Q: The target is a helix-turn-helix domain protein from Planctomycetia: MTESETEYLTIKAACELLGVSHNTLRSWGAAEKIVEYRHPVNNYRLFRKDDVLELKERLANPQPNKSAPAKQRKAK

The starting binder is a nanobody: DVQLQASGGGSVQAGGSLRLSCVASQNISNFFYLGWYRQVPGSQRERVALISRRSTDYAGSVEGRFTISRDNAKNSIYLQMNNLKPEDSAVYYCRATDFNAYWGQGTQVTVSS

Backbone model:
Amino acid sequence: MTESETEYLTIKAACELLGVSHNTLRSWGAAEKIVEYRHPVNNYRLFRKDDVLELKERLANPQPNKSAPAKQRKAK
Amino acid sequence: DVQLQASGGGSVQAGGSLRLSCVASQNISNFFYLGWYRQVPGSQRERVALISRRSTDYAGSVEGRFTISRDNAKNSIYLQMNNLKPEDSAVYYCRATDFNAYWGQGTQVTVSS
């Protein structure tokens, strides 16, 4: 038994949250960068809201650069 | 560079169980998706189970029989496969996604009737 409810977004709503075009999100769905689902009645593209929110967070959060120049003081 | 190593495949009679393991070379908490796919010769790979930070998803044909899980401390994901059927026979692959997709080597699962 699952405790959480799965909520899905239309492509329009997902694009608004992500700040990307419909063509971009369709391309990401086709490449399985984000899983795309189909509405059972009208076959429109759907995306899990949790997935869209997670992707938005990742796009908004700069990742640490492991190769960044050392901020260490030069000893020499 | 991400490397994934899948293991735990083998031969089992119908009704039996197997547990697949996949170990990543990097911290698995950094991936957007982790999952298991399977492929029968001559067919496309199909998604079997997927785990994200907040949810899991299963193919209808395996729901209630298979369970995906993760252990961040061991950089591993698992697929517990119960009540196996001959149609579950396939090569199983683990996959991780951080916007790019990374695939493990396959592990063969064979279920005899």

How does it sit on the target?

A: All structures and outcomes here are computed predictions, and none comes from an assay. Numbering runs sequentially along each chain, without an antibody scheme.

The binder's CDR1 loop lies against target Ile34, Val35 and the helix running through Asp51 and Arg58. CDR2 meets that helix's acidic residues and the strand residues Tyr37 and Arg48, while CDR3 reaches target Trp28, Glu32, Lys33 and Leu55. The framework also touches target Glu32 and Val35. Each mutant is compared with the reference, meaning the best design so far.

Q: What does F32W do?

A: Binder Phe32, in CDR1, rests against target Ile34, Asp51, Glu54, Leu55 and Arg58. The replacement is predicted to be harmful. No reliable pose emerges, but the larger indole may fit poorly in a space that accommodates a phenyl ring.

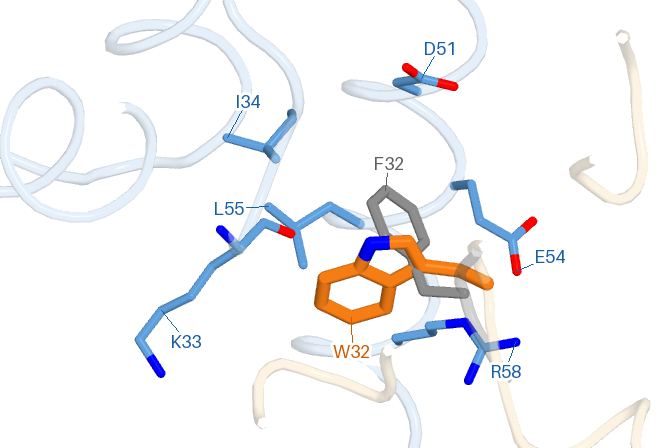
F32W is overlaid on the earlier pose near target Ile34, Leu55 and Arg58, with the old side chain gray, the new one orange and target residues blue. Each close-up shows one of several predicted models, with close polar atoms joined by dashes; the discussion ignores those that don't recur across predictions.

Q: And S29R/Y33H, both in CDR1?

A: Binder Ser29 grazes target Arg58. Binder Tyr33 lies against target Ile34, Val35 and Asp51, hydrogen bonding to Asp51 and the Val35 backbone. Predicted affinity decreases sharply, and the binder's placement becomes uncertain. Histidine may be too short to reproduce the tyrosine's bonds, though the two replacements cannot be judged separately.

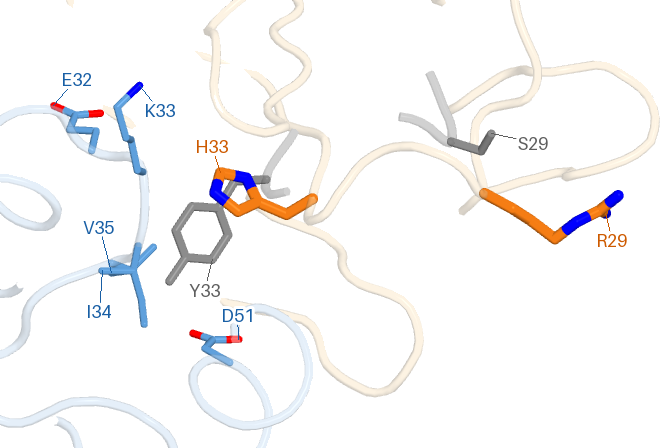
The S29R/Y33H mutant is shown with target Ile34, Val35 and Asp51.

Q: What about Y33N alone?

A: This removes the binder ring that lies over target Ile34, Val35 and Asp51, and is expected to reduce affinity greatly. The new contacts are unresolved. Asparagine can form hydrogen bonds, but probably lacks the reach and packing surface needed here.

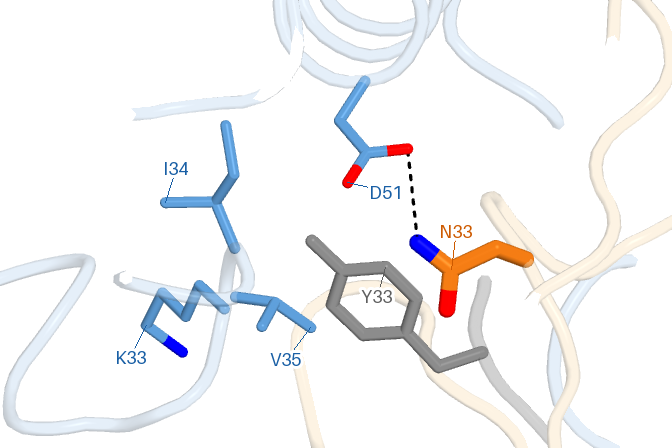
Y33N appears beside target Lys33, Ile34, Val35 and Asp51.

Q: How does D57F fare in CDR2?

A: Binder Asp57 touches and hydrogen bonds to target Tyr37, and forms a salt bridge with target Arg48. The replacement is predicted to destabilize the complex. There is no dependable pose to inspect, but phenylalanine can supply neither polar interaction, which may explain the loss.

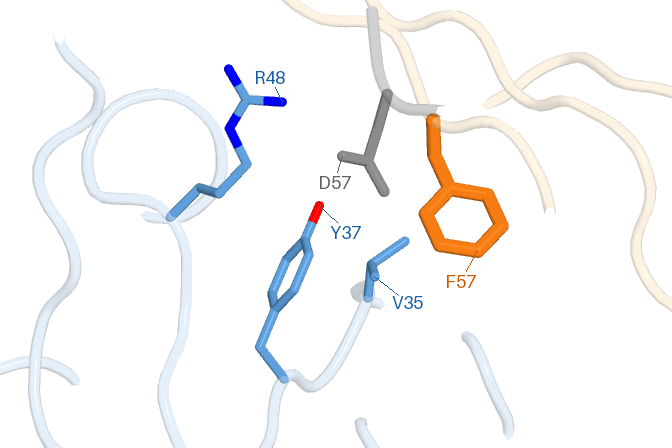
D57F is shown with target Val35, Tyr37 and Arg48.

Q: What happens with Y33E?

A: Binder Tyr33 bonds to target Asp51 and the Val35 backbone while covering Ile34. Glutamate is predicted to be very harmful, and the binder finds no clear placement. Plausibly, a carboxylate both loses the aromatic packing and repels target Asp51.

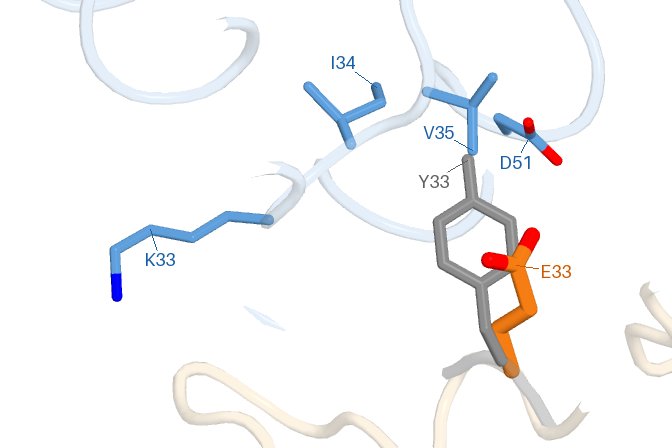
Y33E is superimposed on the earlier pose beside target Ile34, Val35 and Asp51.

Q: And S52L?

A: Binder Ser52, in CDR2, only brushes target Asp51. Predicted affinity decreases steeply, with no trustworthy pose. So little contact is at stake that crowding by the larger leucine seems a likelier cause than a lost interaction.

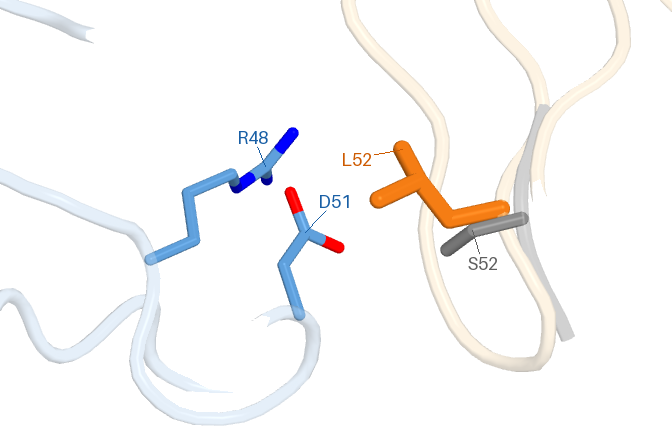
S52L is laid onto the earlier pose near target Arg48 and Asp51.

Q: What does S52E do at the same position?

A: It exchanges that lightly touching serine beside target Asp51 for an acid, and is predicted to destabilize the complex severely. Its contacts cannot be assigned. Charge repulsion may contribute, but the similar result for leucine suggests a shared problem of size.

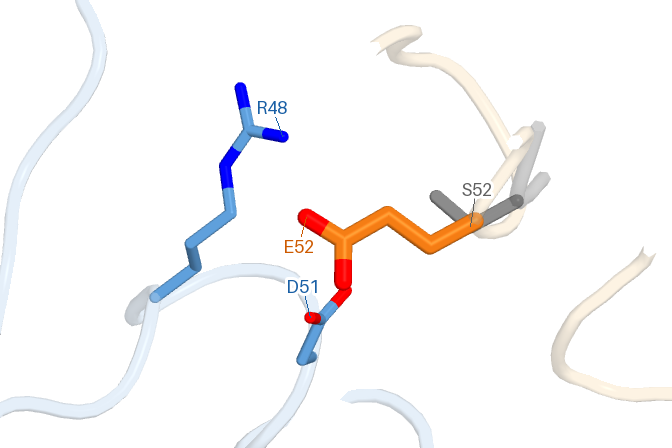
S52E is overlaid on the earlier pose with target Arg48 and Asp51.

Q: How about F32E/S55W?

A: Binder Phe32 sits between target Ile34 and the helix bearing Leu55, while Ser55, in CDR2, skims target Arg48. The pair is expected to reduce affinity greatly and yields no settled pose. Glutamate near target Asp51 and Glu54 is a plausible liability, although the tryptophan could also contribute.

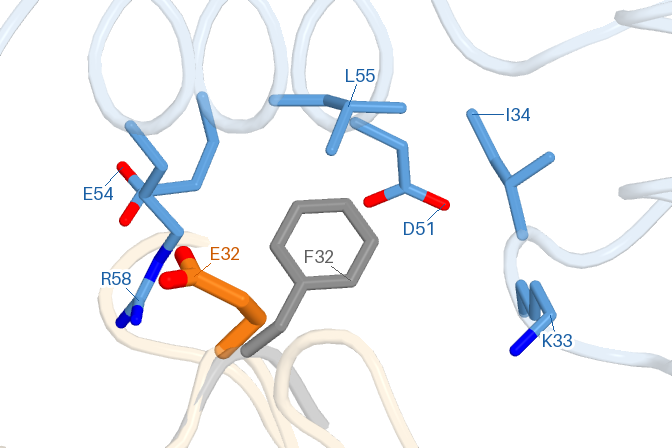
F32E is placed on the earlier pose among target Ile34, Asp51, Glu54 and Leu55.

Q: What comes of T56W?

A: Binder Thr56, in CDR2, hydrogen bonds through its backbone to target Arg48. The replacement is predicted to be harmless but no improvement, so the starting design remains the reference. Trp56 only grazes that arginine, while binder Ser52 gains a hydrogen bond to target Asp51 and binder Arg53 settles against target Glu54. These changes may roughly cancel.

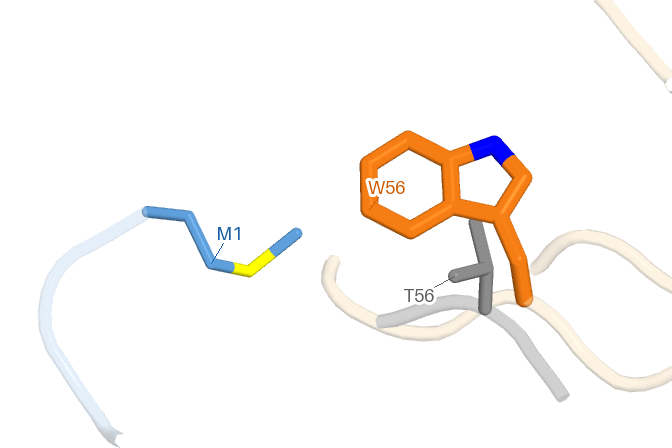
T56W is shown with target Met1.

Q: And D98I, in CDR3?

A: Binder Asp98 has no lasting contact with the target. The replacement is predicted to be helpful, and this mutant becomes the reference. Ile98 lightly touches target Arg58 and Gln63, and binder Asn100 gains a hydrogen bond to target Lys33. Backbone bonds from binder Thr56 to target Arg48 and binder Phe99 to target Lys33 disappear. These contacts do not clearly explain the gain.

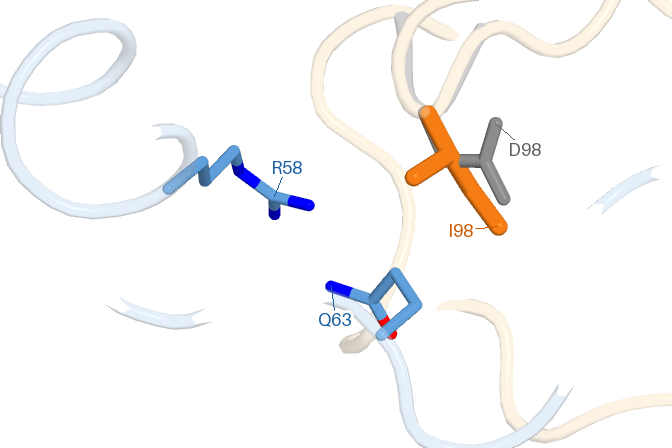
D98I is shown near target Arg58 and Gln63, with the old binder laid onto the new pose.

Q: What does S55R do on that background?

A: In this reference, binder Ser55 hydrogen bonds to target Arg48. Arginine is predicted to stabilize the complex and is carried forward with D98I. The pose shifts, with Arg55 forming a salt bridge to target Asp51, hydrogen bonding to target Tyr37 and lying against target Arg48. Binder Arg95 also gains a bond to the target's Ala31 backbone. The added interactions apparently outweigh the closeness of Arg48's like charge.

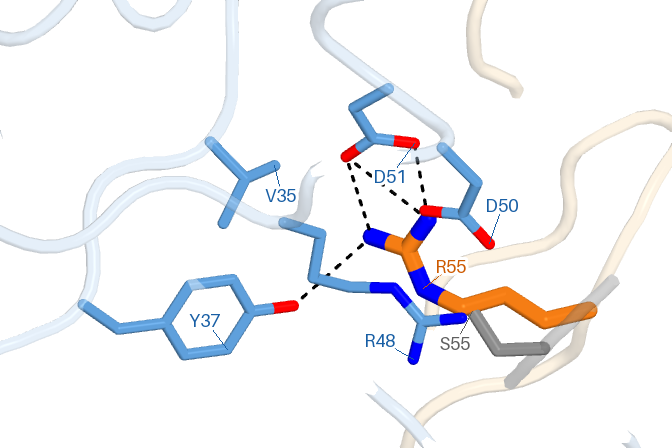
S55R appears among target Tyr37, Arg48, Asp50 and Asp51.

Q: What about F31D/F99L?

A: Binder Phe31, in CDR1, bonds through its backbone to target Arg58, and Phe99, in CDR3, rests on target Trp28, Lys33 and Leu55. Predicted affinity decreases drastically, leaving the pose undetermined. Aspartate might unsettle CDR1, or leucine might lose packing, and this mutant cannot distinguish the two.

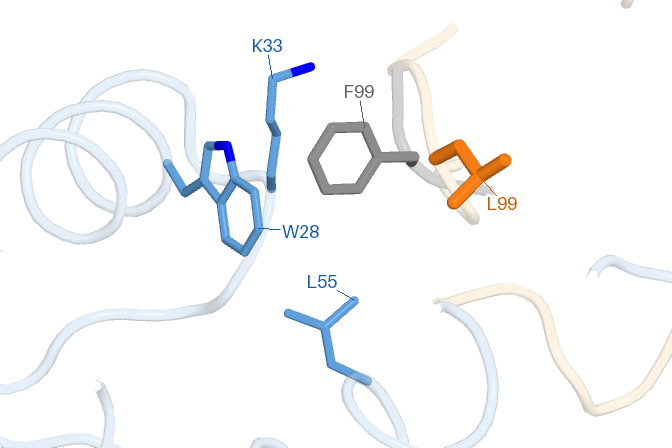
F99L is superimposed on the earlier pose by target Trp28, Lys33 and Leu55.

Q: How does Y33Q fare?

A: Binder Tyr33 still covers target Ile34 and bonds to Val35 and Asp51. Glutamine is predicted to be very harmful, and no convincing pose results. Since it is neutral and longer than asparagine, the likely lesson is that polarity and length cannot substitute for a rigid ring tipped with a hydroxyl.

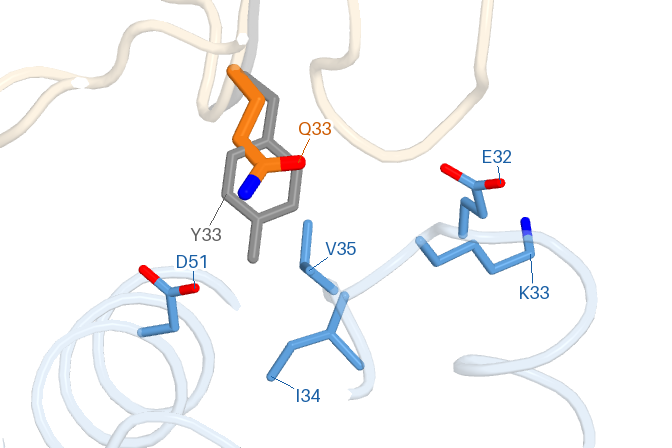
Y33Q is laid onto the earlier pose near target Ile34, Val35 and Asp51.

Q: And F32S?

A: Binder Phe32 now nestles against target Asp51, Glu54, Leu55 and Arg58. Serine is expected to reduce affinity substantially. The geometry is uncertain, but so small a side chain would presumably leave this helical surface uncovered.

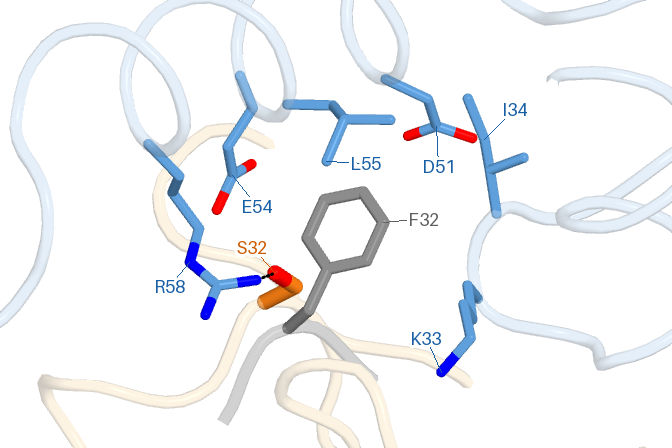
F32S is shown with target Asp51, Glu54, Leu55 and Arg58.

Q: What happens with F31R/Y33R?

A: Binder Phe31 makes its backbone bond to target Arg58, and Tyr33 engages target Ile34, Val35 and Asp51. The pair is predicted to destabilize the complex severely, without a reliable placement. Arginine at 33 could in principle pair with target Asp51, but probably cannot mimic the ring's fit. The share due to F31R is unknown.

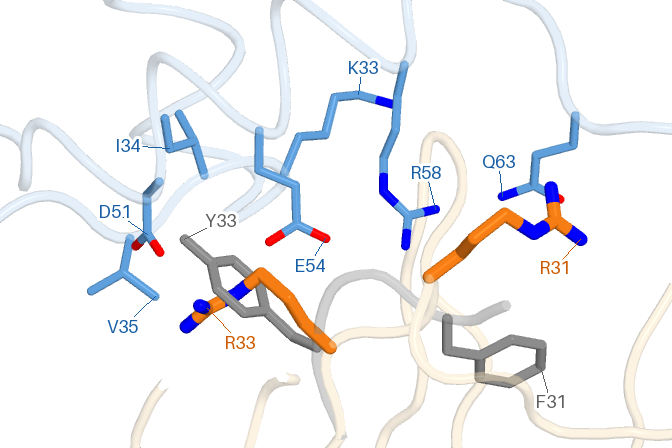
F31R/Y33R is overlaid on the earlier pose with target Val35, Asp51 and Arg58.

Q: What does R54S do?

A: Binder Arg54, in CDR2, leans on target Asp50. Predicted affinity is essentially unchanged, so the reference stays. Ser54 hydrogen bonds to that aspartate and binder Arg53 gains packing against target Glu54, while binder Phe99 loses touch with target Leu55. The long side chain seems dispensable here.

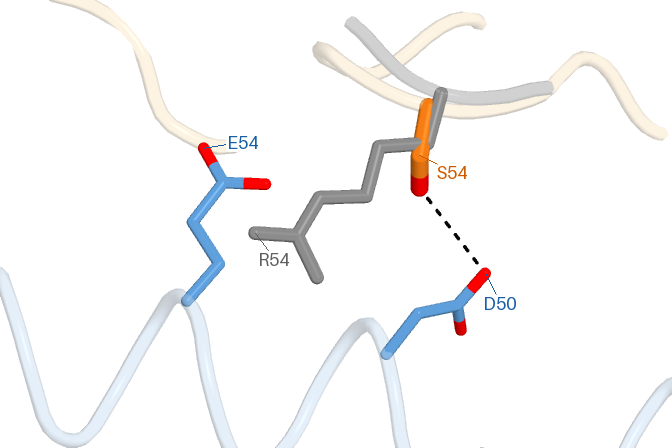
R54S appears beside target Asp50 and Glu54.

Q: And D57E?

A: Binder Asp57 currently hydrogen bonds to target Tyr37. The replacement is expected to enhance affinity and joins the reference. The glutamate keeps that bond and also lies against the tyrosine, suggesting that an extra methylene improves reach while preserving the carboxylate that phenylalanine lacks.

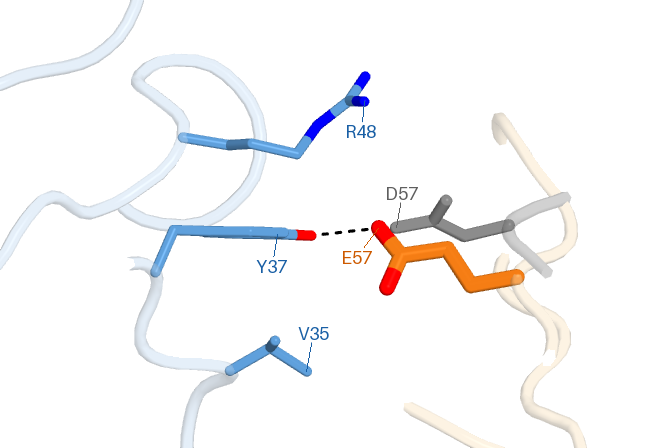
D57E is shown with target Val35, Tyr37 and Arg48.

Q: How about R54S/F99L?

A: Binder Arg54 touches target Asp50, and binder Phe99 contacts target Trp28, Lys33 and Leu55. Predicted affinity increases, and both replacements are kept. Ser54 just brushes target Asp50 and Glu54, while Leu99 fits against target Trp28, Lys33 and Leu59. Binder Ser29 gains a backbone bond to target Arg58, and binder Phe32 and Arg53 gain packing against target Ile34 and Glu54, respectively.

Leucine may let the loops seat more closely. R54S alone is neutral, but on a background without D57E, so credit remains uncertain. The result also points toward F31D as the likelier problem in F31D/F99L.

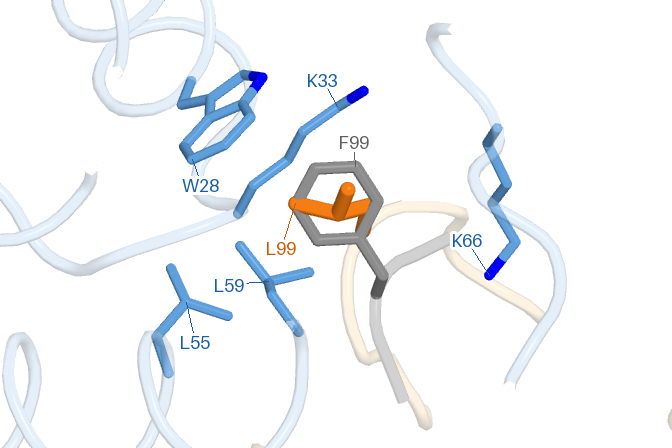
F99L is shown among target Trp28, Lys33, Leu55 and Leu59.

Q: Which design is best overall?

A: It is R54S/S55R/D57E/D98I/F99L, which has a confidently modelled interface and far higher predicted affinity than the start: DVQLQASGGGSVQAGGSLRLSCVASQNISNFFYLGWYRQVPGSQRERVALISRSRTEYAGSVEGRFTISRDNAKNSIYLQMNNLKPEDSAVYYCRATILNAYWGQGTQVTVSS

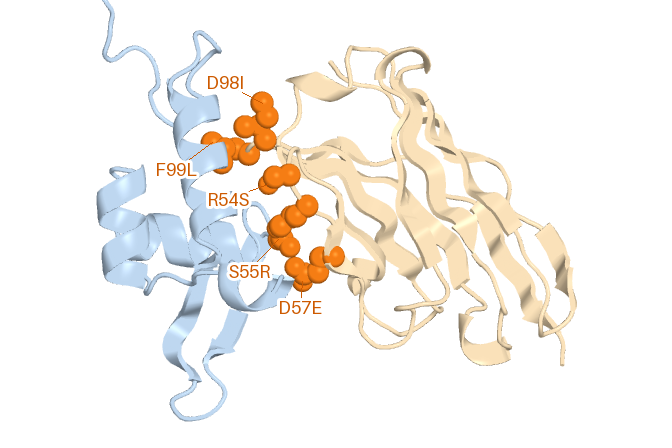
The whole final complex shows the target in pale blue, the binder in pale orange and the side chains that differ from the start as orange spheres.

Q: What does this target want from a binder?

A: The predictions favor an aromatic core in CDR1, with Phe32 against the target helix around Leu55, and Tyr33 bonding to target Asp51 and the Val35 backbone. In CDR2, they favor a small serine at 52, arginine at 55 to reach target Asp51, and glutamate at 57 against target Tyr37. In CDR3, they favor isoleucine over aspartate at 98 and a hydrophobic residue at 99 beside target Trp28, with leucine doing well alongside Ser54.

Binder positions 54 and 56 appear more tolerant. The changes to avoid are replacing Tyr33 with polar or charged substitutes, enlarging or shrinking Phe32, adding bulk at 52, and trading the acid at 57 for a hydrophobic ring.